The target is the TOPRIM domain-containing 5S rRNA maturation endonuclease RnmV from Methanonatronarchaeia.

Target sequence: MNQRDIEKAERIEKLLKRLRNENKIVLVEGKNDRKSLKKLNINNEMVLVSENAEPLSTIAEKISRKHNEAIILTDWDPHGDKLSQQLQQVLERYGVTANDVYRRRLKAMLLKEINDVESLHPFYKNLKQNYSWL

Starting minibinder: SAREDVENYLYEIDDILEVREDVVEEYAASGGSGAARETFREKMARVLDFLEELFADLRPAIERYEEELRRSGQ

In silico complex, binder last:
Amino acid sequence: MNQRDIEKAERIEKLLKRLRNENKIVLVEGKNDRKSLKKLNINNEMVLVSENAEPLSTIAEKISRKHNEAIILTDWDPHGDKLSQQLQQVLERYGVTANDVYRRRLKAMLLKEINDVESLHPFYKNLKQNYSWL
Amino acid sequence: SAREDVENYLYEIDDILEVREDVVEEYAASGGSGAARETFREKMARVLDFLEELFADLRPAIERYEEELRRSGQ
Repeated sequence: MNQRDIEKAERIEKLLKRLRNENKIVLVEGKNDRKSLKKLNINNEMVLVSENAEPLSTIAEKISRKHNEAIILTDWDPHGDKLSQQLQQVLERYGVTANDVYRRRLKAMLLKEINDVESLHPFYKNLKQNYSWL
Repeated sequence: SAREDVENYLYEIDDILEVREDVVEEYAASGGSGAARETFREKMARVLDFLEELFADLRPAIERYEEELRRSGQ
């Protein structure tokens, strides 16, 4: 693993460590995304927005009753990009701050490699195994 | 804070420019086969679309940071 890959792995780990320490609700697409995040020790309250029968506006309204900020962590393929924009709009309508910083940072670092949250744990595990030999 | 927003966008731009370099190198290493060309086109389109979004968001973020500094007397 070259120096650039080591530095990227360190940036990802720092970002995940910060996410683990947030006490904020996280919006993901489905149960496999939640499973991937739980394997990364991210145990925030999560909403599965694509496996929910309710409209996005109803999901956002329910979040607003208990939360003033929500972390959007949808996939960063074209569908996930659109869903993120839709979630930002409905959350803001109900006065919930839409935090997409983690999603944007992961997309910026990983767009070449993976496009989804489900793949994050296997990708990170493989990356970490590789640099632990150095 | 407005400063943190600007810093995040700049980090994201730096990261995606690194990805752009990797995508170009992958294509060059492939010898330009038809399958590699399609992969290159898809990945590069994704990179360019994201850069456009980041620059579009960076401009207003800089303006908010400048306003914050002006209000604070800095």

All structures and binding effects described here were predicted by computation, and none was measured.

## Mutant 1: positions 12 and 50

Changing E to D at position 12 (helix 1) and F to M at position 50 (helix 2) was predicted to diminish binding sharply. Binder E12 had lain against target R104, R105 and A108, forming a salt bridge with R104, while F50 had covered K107 and A108. The mutant could not be placed reliably, so the roles of the shorter acid and the missing ring remained unclear.

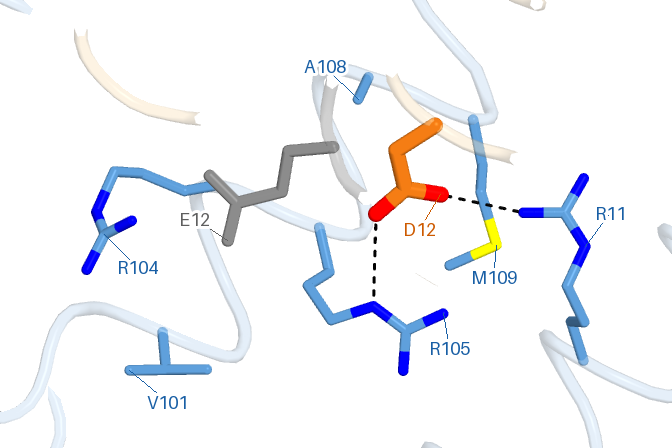
E to D at position 12 near target R104, R105 and A108, with the old side chain gray, the new one orange and target residues blue. In every panel, a dashed line is a polar contact in that particular model; the text counts only contacts that most of the models share.

## Mutant 2: positions 12 and 15

With E to I at position 12 and D to T at position 15, both in helix 1, the modelled interface improved. Salt bridges to target R104 and R11 were lost, but I12 still rested against R104 and R105, and T15 against A108 and M109. Binder D57 now paired with R104, F50 also reached it, and K43 met K112. Uncharged side chains may suit this patch, since arginine stems offer nonpolar surface. This mutant became the current lead.

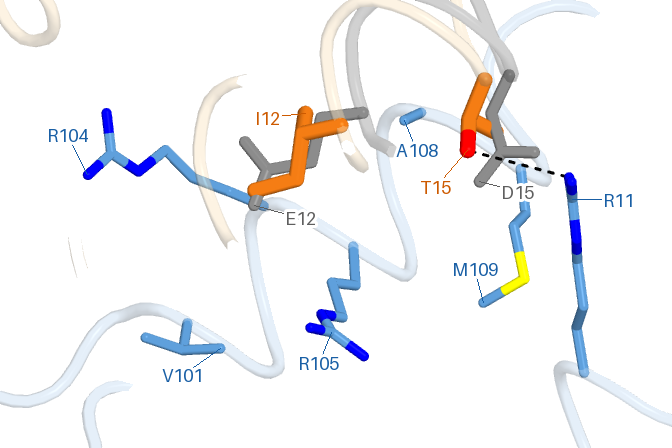
E to I at position 12 and D to T at position 15, with target R11, R104, R105, A108 and M109.

## Mutant 3: positions 12 and 15

Substituting I to N at position 12 and T to W at position 15 made the modelled interface deteriorate severely. No dependable binding arrangement emerged. Asparagine may have been too polar for the stems of target R104 and R105, or tryptophan too bulky beside A108 and M109.

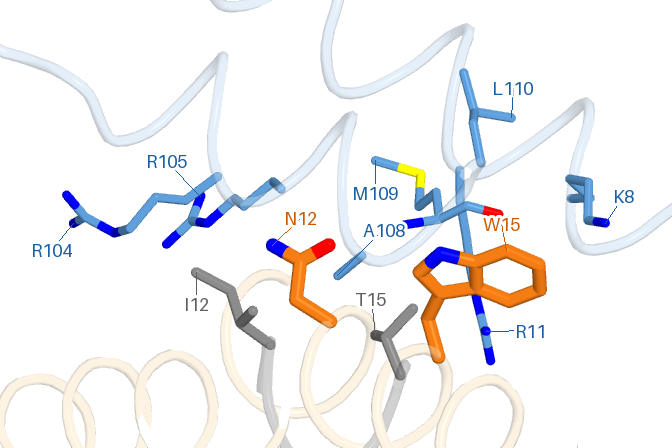
I to N at position 12 and T to W at position 15, near target R104, R105, A108 and M109.

## Mutant 4: positions 21 and 46

The mutant with E to Y at position 21 (helix 1) and R to K at position 46 (helix 2) was predicted to bind far more weakly. Y21 only grazed target R4, where glutamate had made a salt bridge. K46 kept contact with L111 but lost arginine's hydrogen bonds to N115 and the W76 backbone, perhaps because lysine has less reach. Binder E26 also came near the like-charged E113.

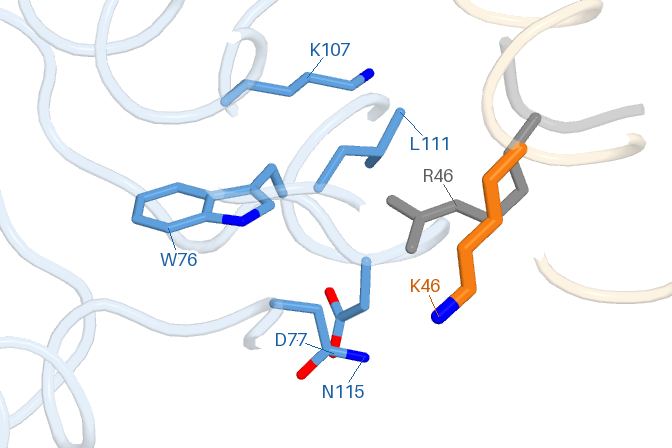
R to K at position 46, with target W76, K107, L111 and N115.

## Mutant 5: positions 22 and 46

A large loss of binding was predicted for D to E at position 22 (helix 1) with R to Y at position 46. D22 had paired with target R4 and touched K112, while R46 had linked W76, L111 and N115. The mutant's position on the target was uncertain. Since glutamate preserved the charge, removing arginine seemed the likelier cause, though this was not isolated.

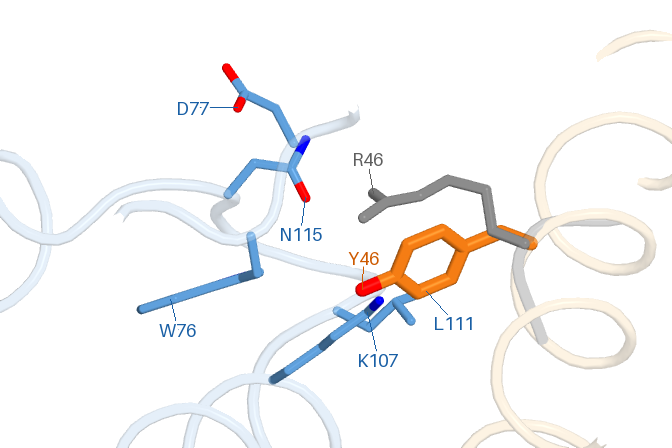
R to Y at position 46, laid onto the earlier design's pose near target W76, L111 and N115.

## Mutant 6: positions 11 and 57

After Y to F at position 11 (helix 1) and D to Y at position 57 (helix 2), the modelled interface deteriorated greatly. F11 leaned on target R105 as tyrosine had. Y57 touched R104 and hydrogen-bonded to Q88, but could not retain aspartate's salt bridge with R104. That lost charge pair was the more plausible explanation.

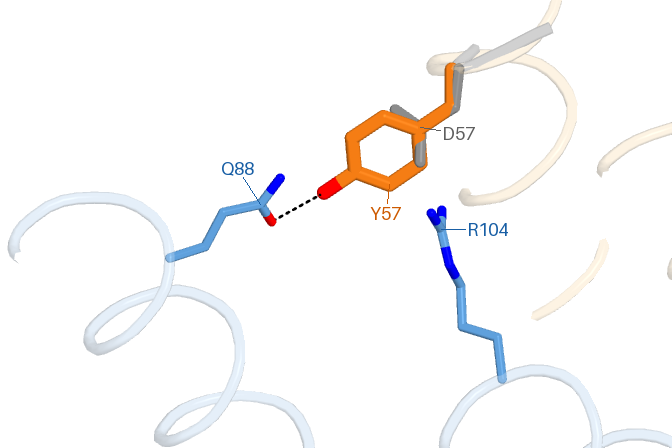
D to Y at position 57, with target Q88 and R104.

## Mutant 7: positions 18 and 21

Two helix 1 substitutions, E to G at position 18 and E to D at position 21, were predicted to diminish binding strongly. The glutamates had formed salt bridges with target R11 and R4, respectively, and the mutant found no trustworthy placement. Glycine removes a charge and tends to destabilize helices, while aspartate shortens the reach, so either could have contributed.

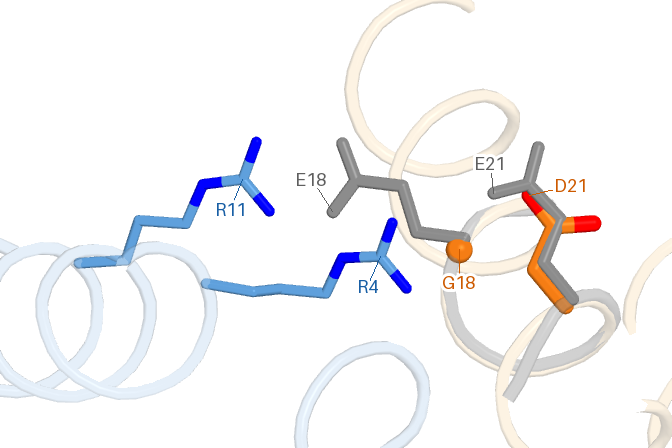
E to G at position 18 and E to D at position 21, laid onto the earlier design's pose near target R4 and R11.

## Mutant 8: positions 16 and 50

Combining I to A at position 16 (helix 1) with F to Y at position 50 was predicted to boost binding. A16 kept little of isoleucine's contact with target A108. Y50 still covered K107 and A108, reached L111, and hydrogen-bonded to the backbone of R104, the residue phenylalanine had merely rested against. Binder V47 gained contact with L111, while N8 left V101. The smaller alanine may have made room for tyrosine, and both were carried into the current lead.

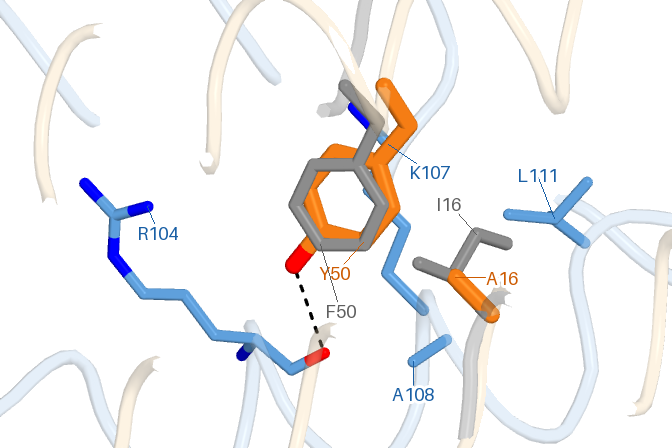
I to A at position 16 and F to Y at position 50, with target R104, K107, A108 and L111.

## Mutant 9: positions 21 and 25

With E to V at position 21 and E to Y at position 25, both in helix 1, the binder was predicted to bind more weakly. Each glutamate had formed a salt bridge with target R4 in the current lead, and neither replacement held a lasting contact. This suggested that negative charge near R4 was useful.

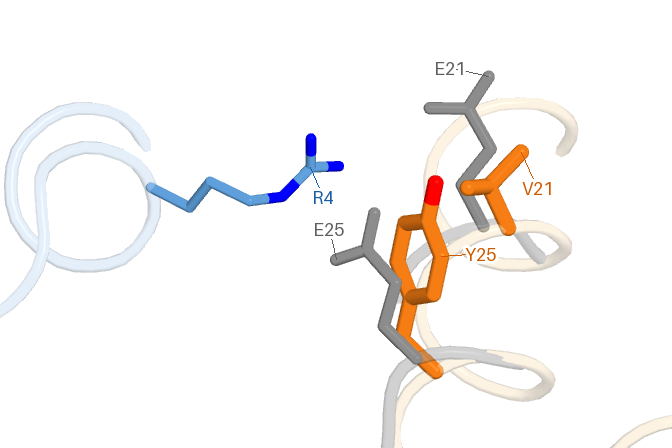
E to V at position 21 and E to Y at position 25, with target R4.

## Mutant 10: position 46

On its own, R to E at position 46 caused the modelled interface to deteriorate drastically. In the current lead, R46 lay against target L111 and hydrogen-bonded to its backbone, whereas the mutant had no credible bound arrangement. Despite the target's many nearby positive charges, this spot appeared to need a long hydrogen-bond donor, a role glutamate cannot fill.

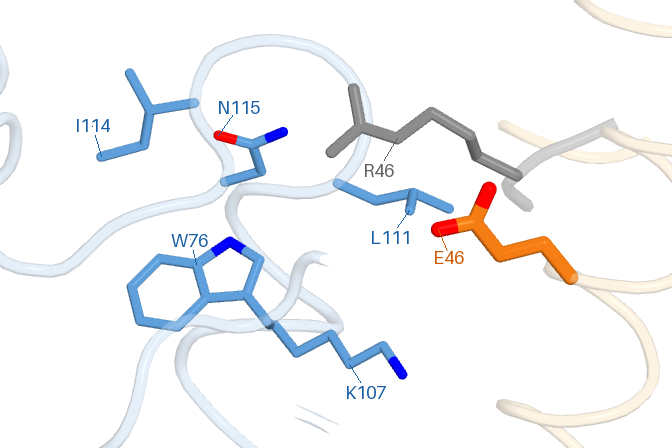
R to E at position 46, with target W76, K107, L111 and N115.

## Mutant 11: position 11

The single substitution Y to E at position 11 was predicted to make the binder bind more tightly. Tyrosine had rested on target R105 and hydrogen-bonded to target R11. Glutamate instead formed a salt bridge with R105, which apparently outweighed losing both that hydrogen bond and another from binder T15 to R11. E11 joined the current lead.

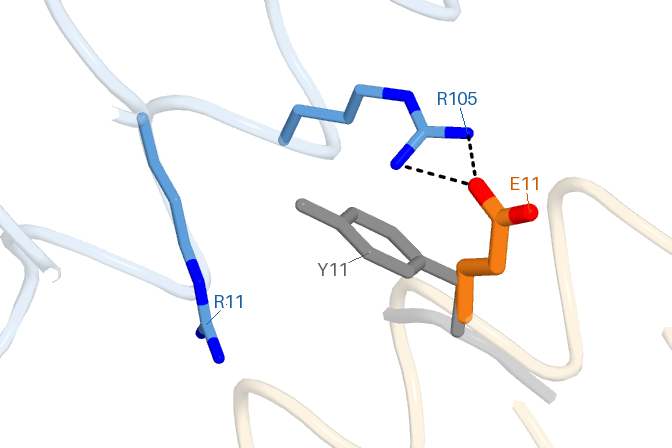
Y to E at position 11, with target R11 and R105.

## Mutant 12: positions 12 and 15

Introducing I to D at position 12 and T to M at position 15 was predicted to diminish binding. D12 added salt bridges with target R104 and R105, and M15 touched R105 as well as A108 and M109. However, hydrogen bonds from binder N8 to R105 and from K43 to the K112 backbone disappeared. The contacts did not fully explain the result, though stripping water from a charged group can cost more than its salt bridges return.

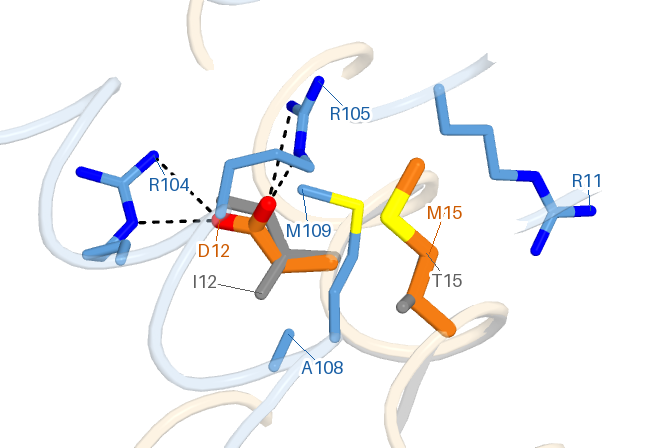
I to D at position 12 and T to M at position 15, with target R104, R105, A108 and M109.

## Mutant 13: position 47

The modelled interface deteriorated markedly with V to R at position 47 in helix 2. Valine had sat against target L111, which arginine only brushed. Binder E26 lost its salt bridge with K112 and its proximity to E113, while E25 paired with R4. A long, charged side chain probably fitted poorly beside the leucine and shifted the binder.

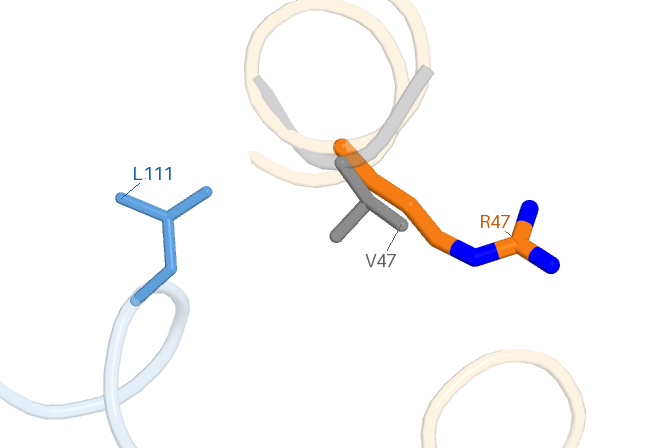
V to R at position 47, with target L111.

## Mutant 14: positions 11 and 50

Much weaker binding was predicted for E to D at position 11 together with Y to D at position 50. E11 had paired with target R105, and Y50 had spanned K107, A108 and L111 while bonding to the R104 backbone. The mutant could not be positioned with confidence. Losing the ring was probably the greater disruption, although shortening the acid may also have mattered.

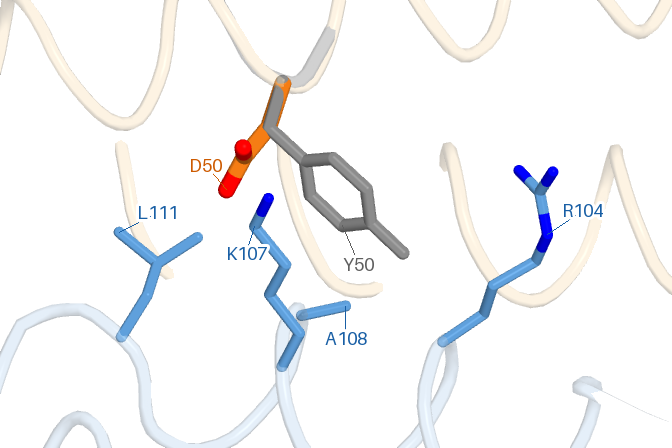
Y to D at position 50, laid onto the earlier design's pose near target R104, K107, A108 and L111.

## Mutant 15: positions 19 and 39

The modelled interface improved with V to T at position 19 (helix 1) and T to E at position 39 (helix 2). Threonine, similar in shape to valine, kept the contact with target K112 and added a hydrogen bond to the A108 backbone. Position 39 made no persistent contact before or after. The new bond was a plausible cause, but the added negative charge could have helped from a distance. Both substitutions entered the current lead.

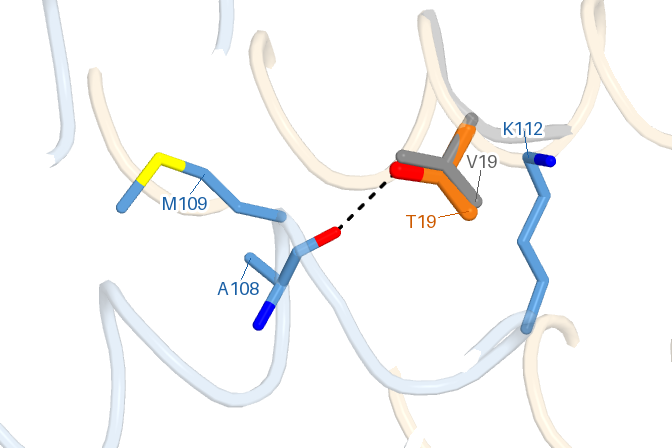
V to T at position 19, with target A108, M109 and K112.

## Mutant 16: position 53

Changing E to Q at position 53 in helix 2 left predicted binding essentially unchanged. The salt bridge with target R104 gave way to a faint contact with K107. That bridge seemed dispensable, possibly because binder D57 also served R104. The current lead kept E53.

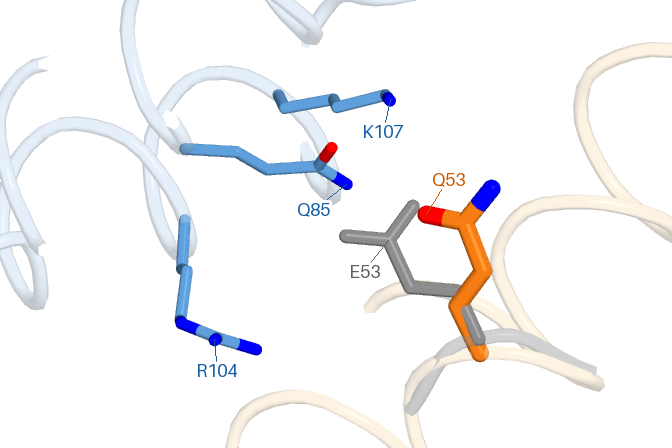
E to Q at position 53, with target Q85, R104 and K107.

## Mutant 17: positions 9 and 22

With Y to L at position 9 and D to Y at position 22, both in helix 1, the modelled interface held about level. L9 kept little of tyrosine's contact with target R104. Y22 still touched R4 and K112, without the salt bridge to R4. Binder T19 lost contact with K112, and E26 moved away from E113. Gains and losses may have cancelled, and neither substitution was kept.

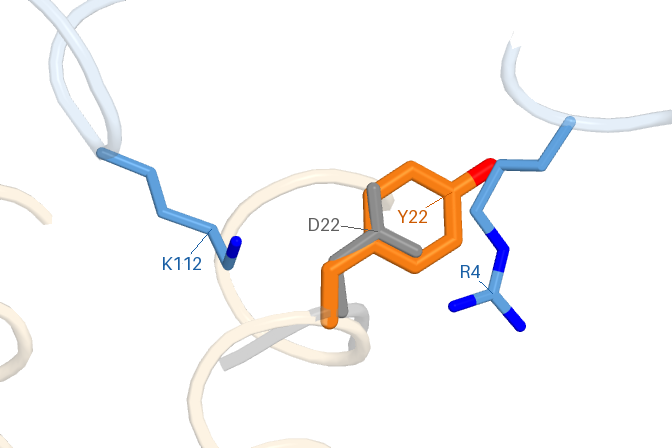
D to Y at position 22, with target R4 and K112.

## Mutant 18: positions 43 and 46

The helix 2 substitutions K to Q at position 43 and R to W at position 46 were predicted to diminish binding. Q43 still touched target K112 and W46 still touched L111, but the hydrogen bonds to the backbones of K112, W76 and L111 were gone. Binder E26 also lay less closely against K112. Surface contact alone apparently could not replace those bonds.

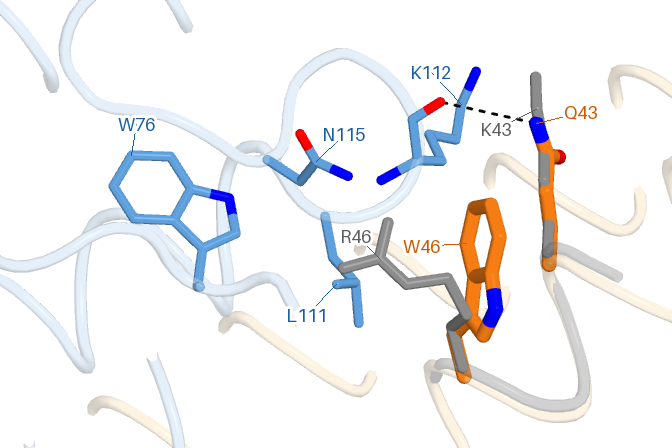
K to Q at position 43 and R to W at position 46, with target W76, L111, K112 and N115.

## What the predictions favor

Mutant 15 was the best design overall and was predicted to bind far more tightly than the start, with a confidently modelled interface. It carried E11, I12, T15, A16, T19, E39 and Y50.

Final sequence: SAREDVENYLEIIDTALETREDVVEEYAASGGSGAAREEFREKMARVLDYLEELFADLRPAIERYEEELRRSGQ

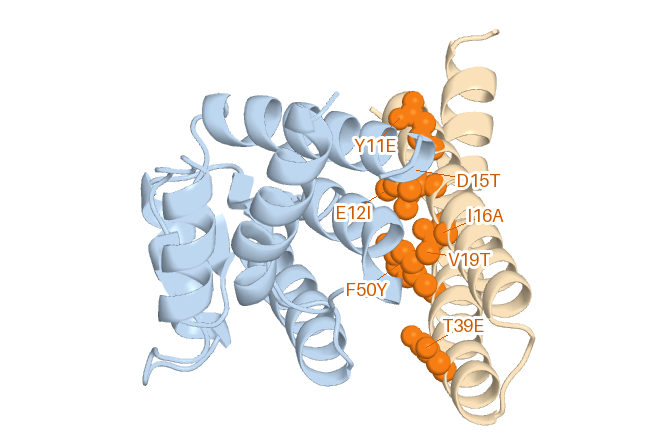
The final complex, with the target pale blue, the binder pale orange and side chains that differ from the start as orange spheres.

The predictions favored modest, uncharged side chains against the target helix running from R104 to K112: binder I12 on the arginine stems, T15 over A108 and M109, and V47 beside L111. They also favored hydrogen bonds to the target's backbone from T19, K43, R46 and Y50, the last accompanied by a small A16. Around this center, acids met the target's positive charges: E11 with R105, E18 with R11, D22 and its neighbors with R4, E26 with K112, and D57 with R104. Position 53 tolerated losing its charge, and positions 9 and 22 tolerated a joint change.

The clearest things to avoid, each tested alone, were an acid at position 46 and arginine at position 47. Paired substitutions also argued against other replacements of R46, losing the ring at 50, aspartate or asparagine at 12, large side chains at 15, and altering the acids at 18, 21 and 57. On this positively charged surface, added salt bridges did not guarantee a better prediction, and their value appeared to depend on where they sat.